# Substitutions in a nanobody designed against a Streptomyces protein

The target was a Streptomyces protein of the nuclear transport factor 2 family, and the sequence used may represent one domain of it. Its site comprised helical surfaces and neighboring loops.

Target sequence: MLLSGTALGFPSESKTAGVGVVPAATGAPSAPSPSPDTEGAAQTPEEQRNSAAVREAFQRWEGGGSFYDILTDDAVWTITGSSPIAGTYTSRQQFLDEAIEPLSERLSVFVKPTVRGLWVDGDTVFAQWDGHGVAKDGQPYDNTYSWILHMKDGRVTSAVAFFESSVVTDLWERVPGSN

Starting nanobody: EVQLQASGGGLVQAGGSLRLSCAASGRTGSIYAMAWFRQAPGKEREFVTAISWSGRSTSYTDSVKGRFTISRDNAKNTVYLEMNSLKPEDTAVYYCATKDSFGPLDDSLLDEANYWGQGTQVTVSS

Predicted structure:
């Protein structure tokens, strides 16, 4: 499911009093949320900790470590869309074994991230990043990602991941896995 | 943060068998793969075999295919190397290593490994 602009939709007509002339949707929704990751907006100490933890996890990945150390053992990871790895994984280990390793098996160079943006709102971190790798058939693997990460105590307890499903599906069709 | 303990080396006659173990402790949840390398006197450390943490993927250097088998015991965070039909050229110190990042299970692990165990000596006499 793609993220959409939200919340200006309005509820039932039942509460308006005007007979015959009900104005267009009344009342603005709540004020826009502050920017999650900009120099122009103050973040709370919690938001600063959450964005720093996620930024550090990406830096670990870029330096040859694992992003996924930031996940709790029982973290729930949902991959949206229609790719062969779409679904909900109910532990870090299941996610690594059933989603990430099958992807890795098809690549001769595993995905390297380039972070395009990182935003935070309370305990939720949003990351937009591009991934580049090389498939075992020599063709590039290029995808774009949007992650919604829910934080607790500096760790990720759940996530929803969006990426271009057709890129992963094409990879599966071109490059067989081990089983 | 991860400690690796390799064991099981020894002296064996050509044609014989040994089983090596590499036990991982500490923060093992980040491990993607475990590998065995070996180093003979005066030679560079070379890749022998690797297994993904799930056990799904394995890889072997050509000189050991069909003779060596790597396996993993999930419950004990331990990887085993069954070495059969041993030859004098298998004589080396064997090292286990782990890698946190995803990627190919091949000799690139030499540069990409995050943690190394102490070696265990394997000596194969003629």
């Amino acid at each position: 499911m793609l993220l959409s602009g939200t919340a200006l939709g309005f509820p039932s007509e039942s509460k308006t009093a005007g007979v015959g002339v009900v104005p267009a949707a009344t009342g603005a929704p709540s004020a826009p949320s502050p920017s999650p990751d900009t120099e122009g907006a103050a973040q709370t100490p919690e938001e600063q900790r959450n964005s720093a933890a996620v930024r550090e996890a990406f830096q670990r990945w870029e330096g040859g470590g694992s992003f996924y150390d930031i996940l709790t053992d029982d973290a729930v990871w949902t991959i949206t869309g229609s790719s062969p790895i779409a679904g909900t994984y109910t532990s870090r280990q299941q996610f690594l074994d059933e989603a990430i390793e099958p992807l890795s098996e098809r690549l001769s160079v595993f995905v390297k991230p380039t972070v395009r943006g990182l935003w935070v709102d309370g305990d939720t971190v949003f990351a937009q990043w591009d991934g580049h790798g090389v498939a075992k058939d020599g063709q590039p693997y290029d995808n774009t990602y949007s992650w919604i990460l829910h934080m607790k105590d500096g760790r990720v307890t759940s996530a929803v991941a969006f990426f271009e499903s057709s890129v992963v599906t094409d990879l599966w069709e071109r490059v067989p896995g081990s089983n | 943060e991860v400690q690796l303990q390799a064991s099981g080396g020894g002296l064996v006659q050509a044609g014989g068998s040994l089983r090596l173990s590499c036990a991982a402790s500490g923060r093992t949840g980040s491990i993607y793969a475990m590998a065995w390398f070996r180093q003979a006197p005066g030679k560079e450390r070379e890749f022998v075999t690797a297994i993904s943490w799930s056990g799904r993927s394995t890889s072997y250097t050509d000189s050991v295919k069909g003779r060596f088998t790597i396996s993993r015991d999930n419950a004990k965070n331990t990887v085993y190397l069954e070495m059969n039909s041993l030859k004098p050229e298998d004589t080396a110190v064997y090292y286990c290593a782990t890698k946190d990042s995803f990627g190919p299970l091949d000799d690139s692990l030499l540069d990409e490994a995050n943690y190394w165990g102490q070696g265990t000596q394997v000596t194969v006499s003629s």

Residues were numbered sequentially along each chain, not by an antibody scheme, and CDR1 to CDR3 denote the binder's recognition loops. Nothing was measured in a laboratory: all structures and outcomes were computed. Each mutant was compared with the parent sequence, the best design up to that point.

## Mutant 1

Glycine 29 in CDR1 was changed to tyrosine. The starting binder had no reliable placement on the target, so the glycine had no assignable contacts. Our model suggested that the substitution hindered recognition. The mutant also lacked a dependable pose, leaving the decline unexplained, and was discarded.

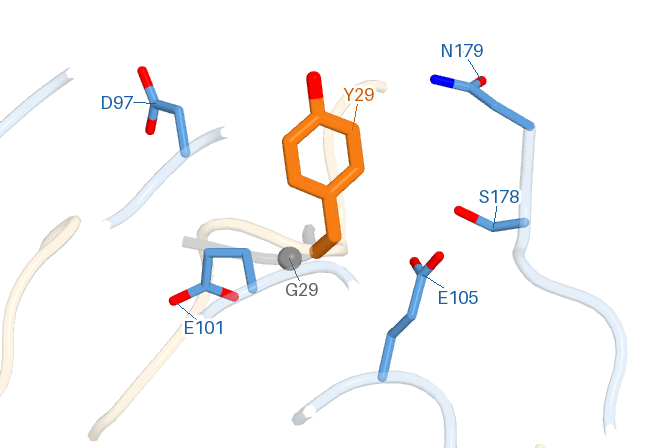
Glycine 29 to tyrosine, with the old binder overlaid on the new pose and target Asp97, Glu101 and Glu105 shown (old side chain gray, new orange, target blue). These views use one predicted model apiece and draw its polar contacts as dashes; the text follows the consensus of the predictions, so the two can differ.

## Mutant 2

Serine 101 in CDR3, likewise without assignable contacts, was changed to asparagine. Predicted target engagement improved, and this mutant became the parent sequence. Asn101 hydrogen-bonded to the backbone of target Gly65 and lay against both that residue and Ser66. The longer amide probably reached a backbone group that serine could not.

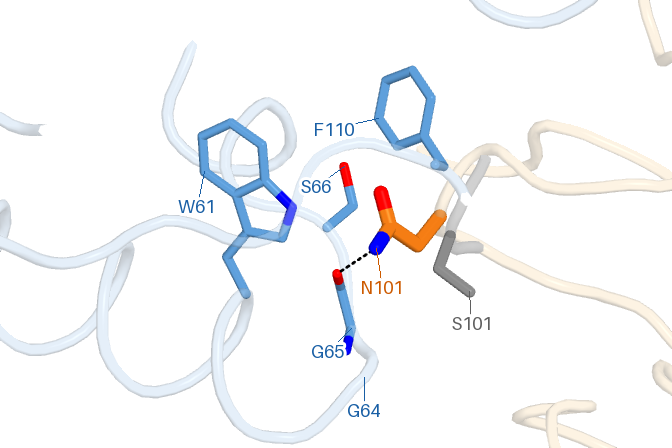
Serine 101 to asparagine, with target Gly64, Gly65 and Ser66.

## Mutant 3

Three substitutions were combined: serine 30 to tyrosine, tyrosine 32 to aspartate and lysine 99 to serine. On the target, the serine had hydrogen-bonded to Asp69, the tyrosine had rested against Glu101, and the lysine had grazed Gly64. In this model, the binder appeared much worse at binding and was discarded. No reliable pose remained. A new carboxylate beside acidic residues may have been repelled, but no substitution was isolated.

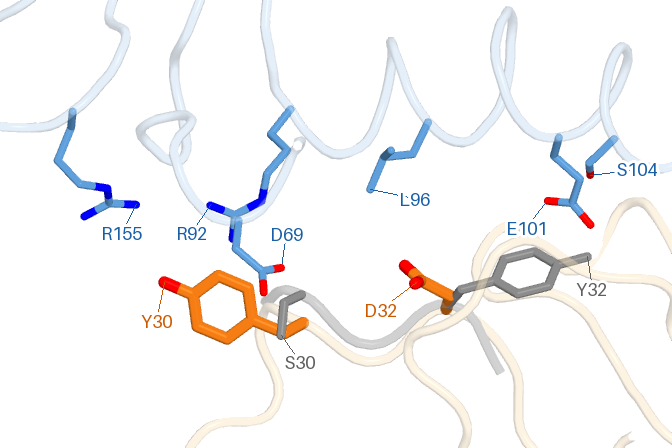
Serine 30 to tyrosine and tyrosine 32 to aspartate, with target Asp69, Arg92 and Glu101.

## Mutant 4

Phenylalanine 102 in CDR3 was changed to tyrosine. Its ring had packed against target Leu96, Ile100, Glu101, Ser104 and Phe110. Our model suggested that recognition was essentially unaffected, and the parent sequence was retained. Tyr102 touched the same residues, so this largely hydrophobic patch apparently accommodated the hydroxyl without benefiting from it.

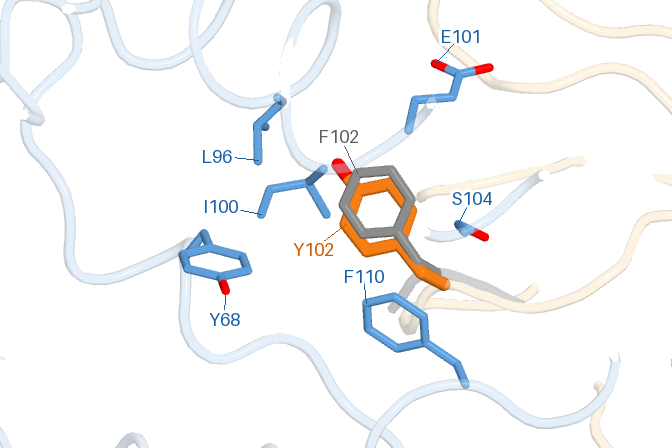
Phenylalanine 102 to tyrosine, with target Leu96, Ile100 and Phe110.

## Mutant 5

The same patch-covering residue, phenylalanine 102, was changed to asparagine. Predicted engagement fell sharply, and the substitution was rejected. The binder could no longer be placed reliably, presumably because a small polar amide was a poor partner for nonpolar side chains.

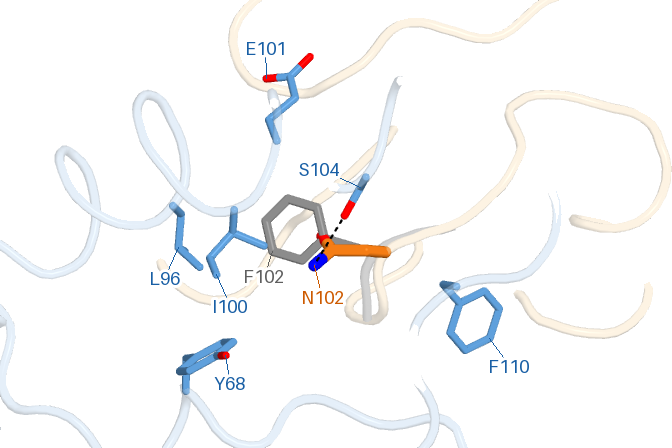
Phenylalanine 102 to asparagine, with target Leu96, Ile100 and Phe110.

## Mutant 6

Phenylalanine 102 was next changed to leucine, offering the same patch an aliphatic side chain. In this model, the binder appeared far worse at binding and was set aside. Again no dependable pose emerged. Hydrophobicity alone seemed insufficient, and the patch probably required the broad, flat face of a ring.

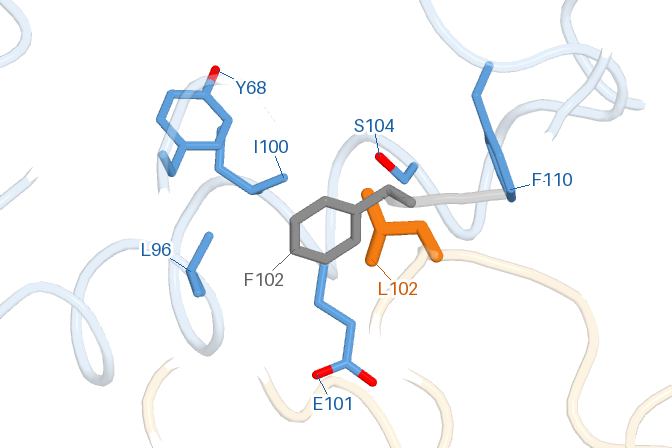
Phenylalanine 102 to leucine, with target Leu96, Ile100 and Phe110.

## Mutant 7

Aspartate 100 in CDR3 was changed to asparagine. Its negative charge had lain close to that of target Asp69. Our model suggested that recognition was greatly enhanced, and this mutant became the parent sequence.

Asn100 formed a backbone-to-backbone hydrogen bond with target Ser66. The binder's Tyr32 also left target Glu101, settled against Ser66, and hydrogen-bonded to both Ser66 and Asp69. Because asparagine has nearly the shape of aspartate, relief of charge repulsion was the likely cause.

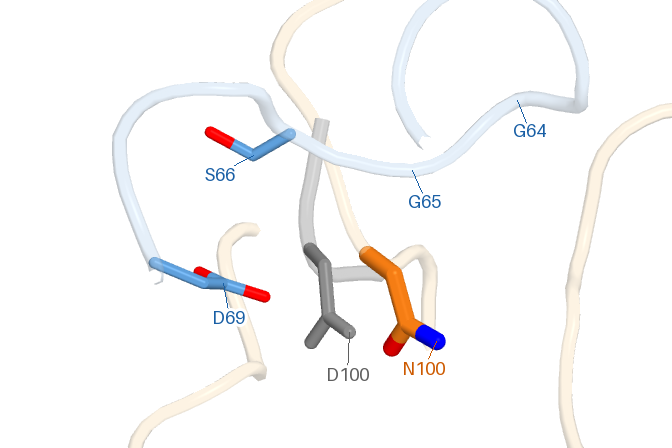
Aspartate 100 to asparagine, with target Ser66 and Asp69.

## Mutant 8

Tyrosine 32 in CDR1 was changed to methionine. The tyrosine had hydrogen-bonded to target Ser66, Asp69 and Arg92 while packing against Ser66 and Leu96. Predicted engagement was greatly reduced, so tyrosine was kept. Met32 retained only the contact with target Leu96. It could evidently supply nonpolar packing but not replace the tyrosine's hydrogen bonds.

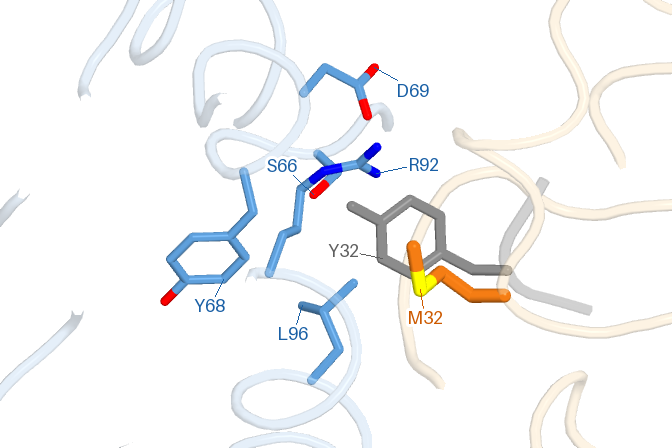
Tyrosine 32 to methionine, with target Ser66, Asp69, Arg92 and Leu96.

## Mutant 9

Proline 104 in CDR3, which had rested against target Ser108, was changed to aspartate. In this model, the binder appeared much poorer at binding, and proline was retained. No credible pose survived. The lost contact hardly explained so large an effect; proline may have braced the loop, or the added charge may have been unfavorable.

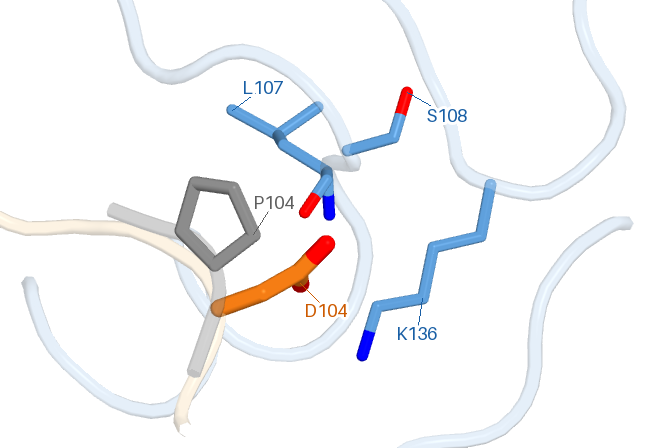
Proline 104 to aspartate, with target Leu107, Ser108 and Lys136.

## Mutant 10

Asparagine 101 was changed to tyrosine. The asparagine had hydrogen-bonded to the target's Gly65 backbone and packed against Gly65, Ser66 and Phe110. Our model suggested that recognition was severely hindered, and the mutant was discarded. Its placement was uncertain, possibly because a rigid ring could not fit where the slender amide had bonded.

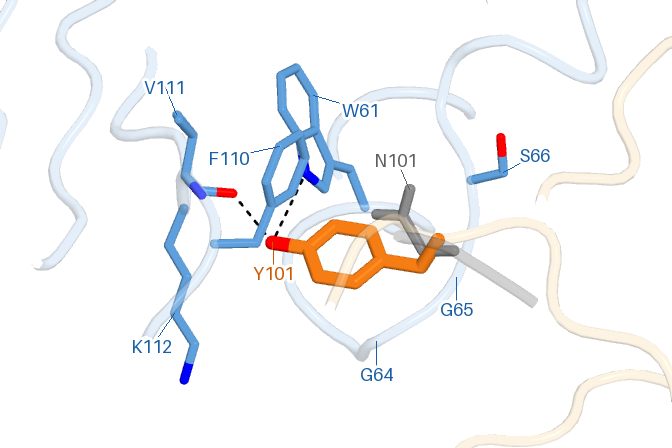
Asparagine 101 to tyrosine, with target Gly65, Ser66 and Phe110.

## Mutant 11

Asparagine 101, with those same contacts, was changed to phenylalanine. Predicted engagement dropped steeply, and the parent sequence stood. This mutant also lacked a reliable pose. Since both rings fared badly, bulk or loss of the amide was a likelier cause than the tyrosine's hydroxyl.

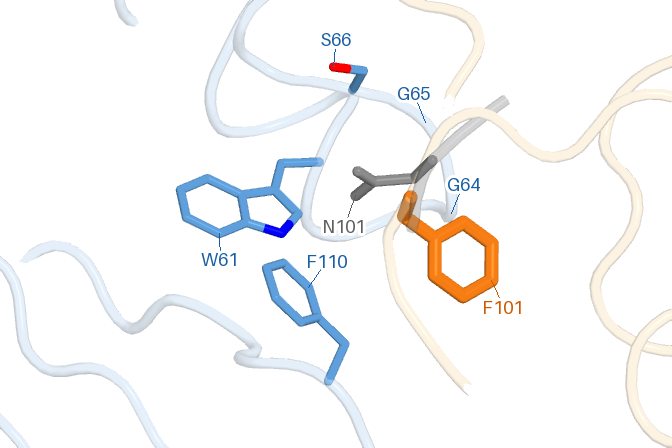
Asparagine 101 to phenylalanine, with target Trp61, Gly65 and Phe110.

## Mutant 12

This mutant combined serine 57 to alanine, asparagine 101 to aspartate and phenylalanine 102 to proline. The serine, in CDR2, had hydrogen-bonded to target Glu101 and Glu105, while the other two had engaged the target's Gly65 loop and hydrophobic patch, respectively. In this model, the binder appeared far worse at binding and was rejected. No trustworthy pose remained. Losing the ring might have sufficed, but the effects could not be separated.

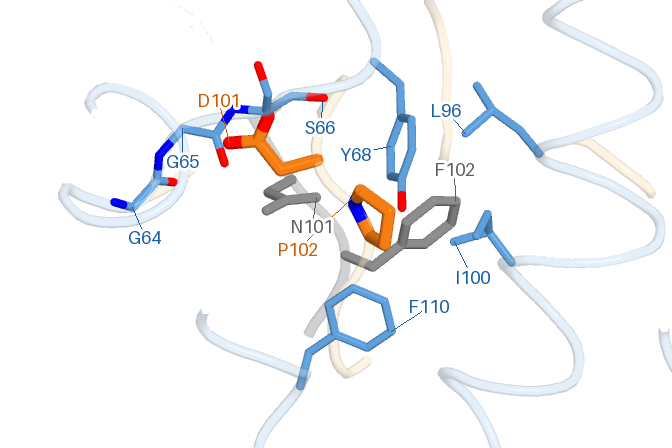
Phenylalanine 102 to proline and asparagine 101 to aspartate, with target Gly65, Ile100 and Phe110.

## Mutant 13

Glycine 29, whose backbone now hydrogen-bonded to target Arg92, was changed to phenylalanine. Our model suggested that recognition was strongly hindered, so glycine was kept.

Phe29 leaned on target Arg92 without that bond, and the binder's Arg27 gained a salt bridge to target Asp69. However, binder Tyr32 lost its bond to Arg92, and binder Asn101 left target Phe110. The bulky ring probably shifted the binder out of register.

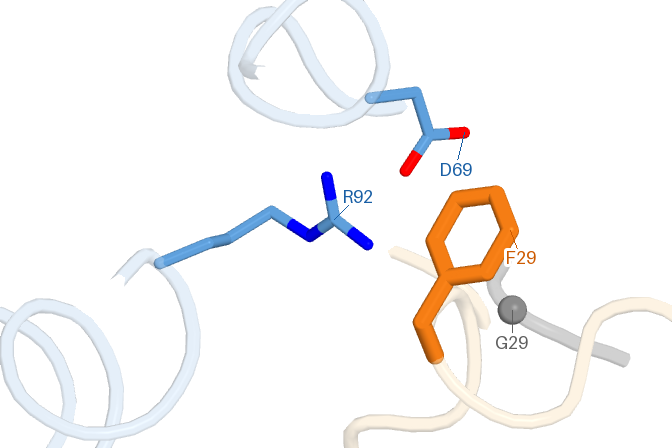
Glycine 29 to phenylalanine, with target Asp69 and Arg92.

## Mutant 14

The substitutions were glycine 29 to aspartate, asparagine 100 to glycine and asparagine 101 to glutamine. The old residues had hydrogen-bonded to target Arg92, Ser66 and Gly65, respectively. Predicted engagement improved, and all three substitutions entered the parent sequence.

Each bond persisted, and Gln101 still packed against target Gly65, Ser66 and Phe110, although Asp29 brought a like charge near target Asp73. Position 100 bonded through its backbone and apparently needed no side chain. The contacts did not explain the gain, and no single substitution could be credited.

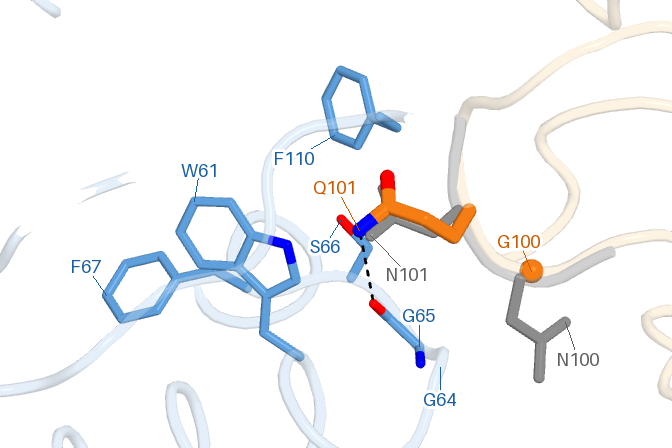
Asparagine 101 to glutamine and asparagine 100 to glycine, with target Gly65, Ser66 and Phe110.

## Mutant 15

This mutant combined serine 30 to glycine, glycine 100 to serine and phenylalanine 102 to isoleucine. On the target, the old residues had respectively brushed Asp69, bonded to Ser66 and covered the hydrophobic patch. In this model, the binder appeared much worse at binding and was discarded.

Gly30 made no steady contact, Ser100 only grazed target Ser66, and Ile102 reached just Tyr68, Ile100 and Phe110 of the target. Binder Tyr32 lost its hold on target Ser66 and Asp69. New contacts from binder Ser54 and Ser57, to target Asp97 and Glu101 respectively, evidently did not compensate. Ring loss was a plausible but unisolated cause.

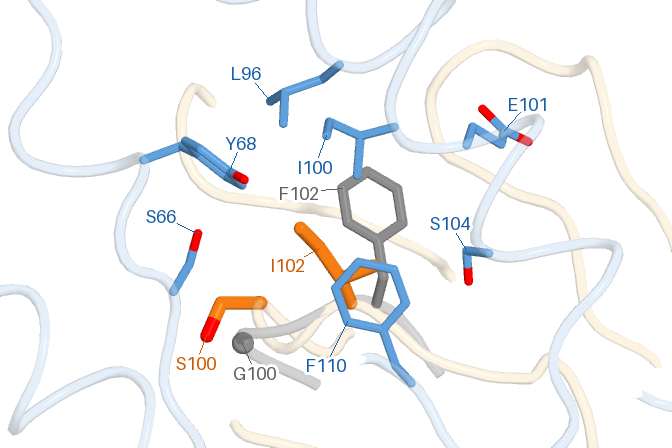
Phenylalanine 102 to isoleucine and glycine 100 to serine, with target Ser66, Tyr68, Ile100 and Phe110.

## Mutant 16

The substitutions were serine 52 to aspartate, serine 54 to leucine and phenylalanine 102 to histidine. Both CDR2 serines had hydrogen-bonded to target Glu101, beside the patch covered by the phenylalanine. Our model suggested that recognition was severely hindered, and none was kept. The pose became unreliable. Lost hydroxyls, repulsion from the glutamate and a smaller, more polar ring could each have contributed.

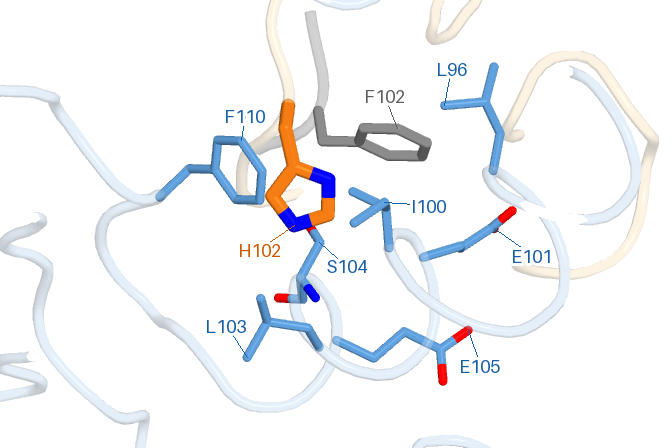
Phenylalanine 102 to histidine, overlaid on the earlier design's pose, with target Leu96, Ile100 and Phe110.

## Mutant 17

Arginine 56 in CDR2 was changed to lysine. The arginine had lain against target Glu101 and Glu105, forming a salt bridge with the latter. Predicted engagement was comparable to that of the parent sequence, which was retained. Lys56 only skimmed target Asp97 and Glu101, while binder Ser57 gained a hydrogen bond to Glu101. The salt bridge thus seemed dispensable, perhaps because the new bond or the conserved charge compensated.

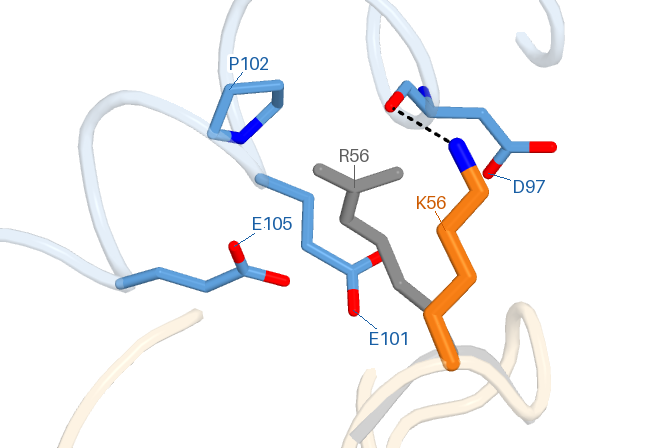
Arginine 56 to lysine, with target Asp97, Glu101 and Glu105.

## Mutant 18

This mutant combined tyrosine 32 to lysine, serine 52 to aspartate and phenylalanine 102 to methionine. On the target, the tyrosine had bonded to Ser66, Asp69 and Arg92, the serine had bonded to Glu101, and the phenylalanine had covered the hydrophobic patch. In this model, the binder appeared far worse at binding and was rejected. It had no dependable pose. Removing both aromatic anchors probably contributed, although the effects were inseparable.

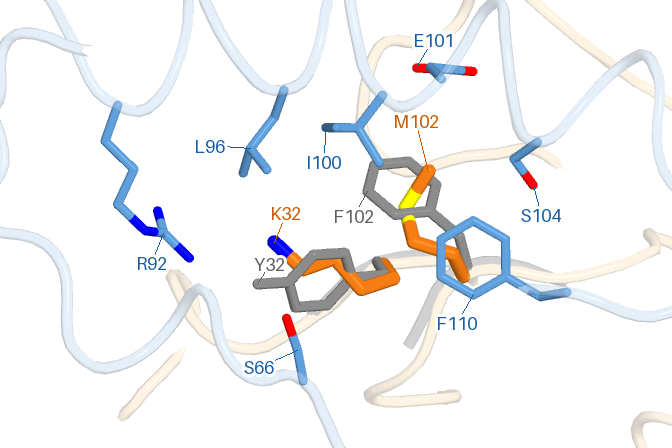
Phenylalanine 102 to methionine and tyrosine 32 to lysine, overlaid on the earlier design's pose, with target Ser66, Arg92, Leu96 and Phe110.

## The resulting design

Mutant 14 was the best overall. It had a confidently modelled interface and was predicted to bind far better than the starting nanobody. Its net substitutions were glycine 29 to aspartate, aspartate 100 to glycine and serine 101 to glutamine.

Final sequence: EVQLQASGGGLVQAGGSLRLSCAASGRTDSIYAMAWFRQAPGKEREFVTAISWSGRSTSYTDSVKGRFTISRDNAKNTVYLEMNSLKPEDTAVYYCATKGQFGPLDDSLLDEANYWGQGTQVTVSS

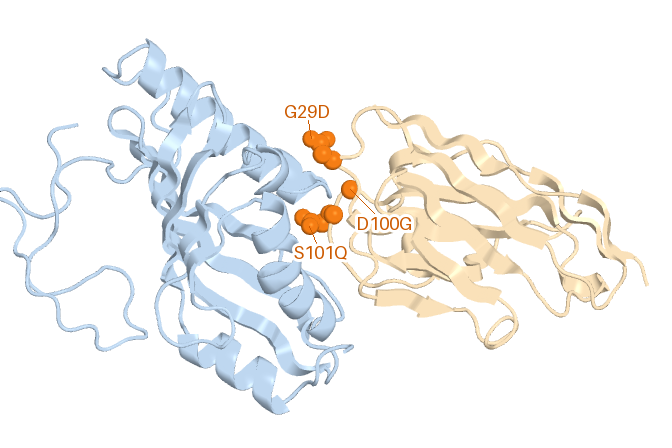
The final complex, with the target pale blue, the binder pale orange and side chains differing from the start as orange spheres.

## What the predictions favored

The predictions favored two aromatic anchors on the binder: phenylalanine or tyrosine at 102, covering target Leu96, Ile100 and Phe110, and tyrosine at 32, hydrogen-bonding to target Ser66, Asp69 and Arg92. Binder position 101 suited an amide, asparagine or glutamine, directed at the target's Gly65 backbone. Position 100 suited uncharged asparagine or glycine, with its backbone bonded to target Ser66.

In support, the binder's serines 52, 54 and 57 offered hydroxyls to target Glu101 and Glu105, although none was tested alone. Binder position 56 accepted arginine or lysine, and proline was preferred to aspartate at 104.

The predictions disfavored aromatic rings at binder positions 29 and 101, and nonaromatic replacements at 32 and 102. They also disfavored a negative charge at 100, beside target Asp69, even though an aspartate was tolerated at 29.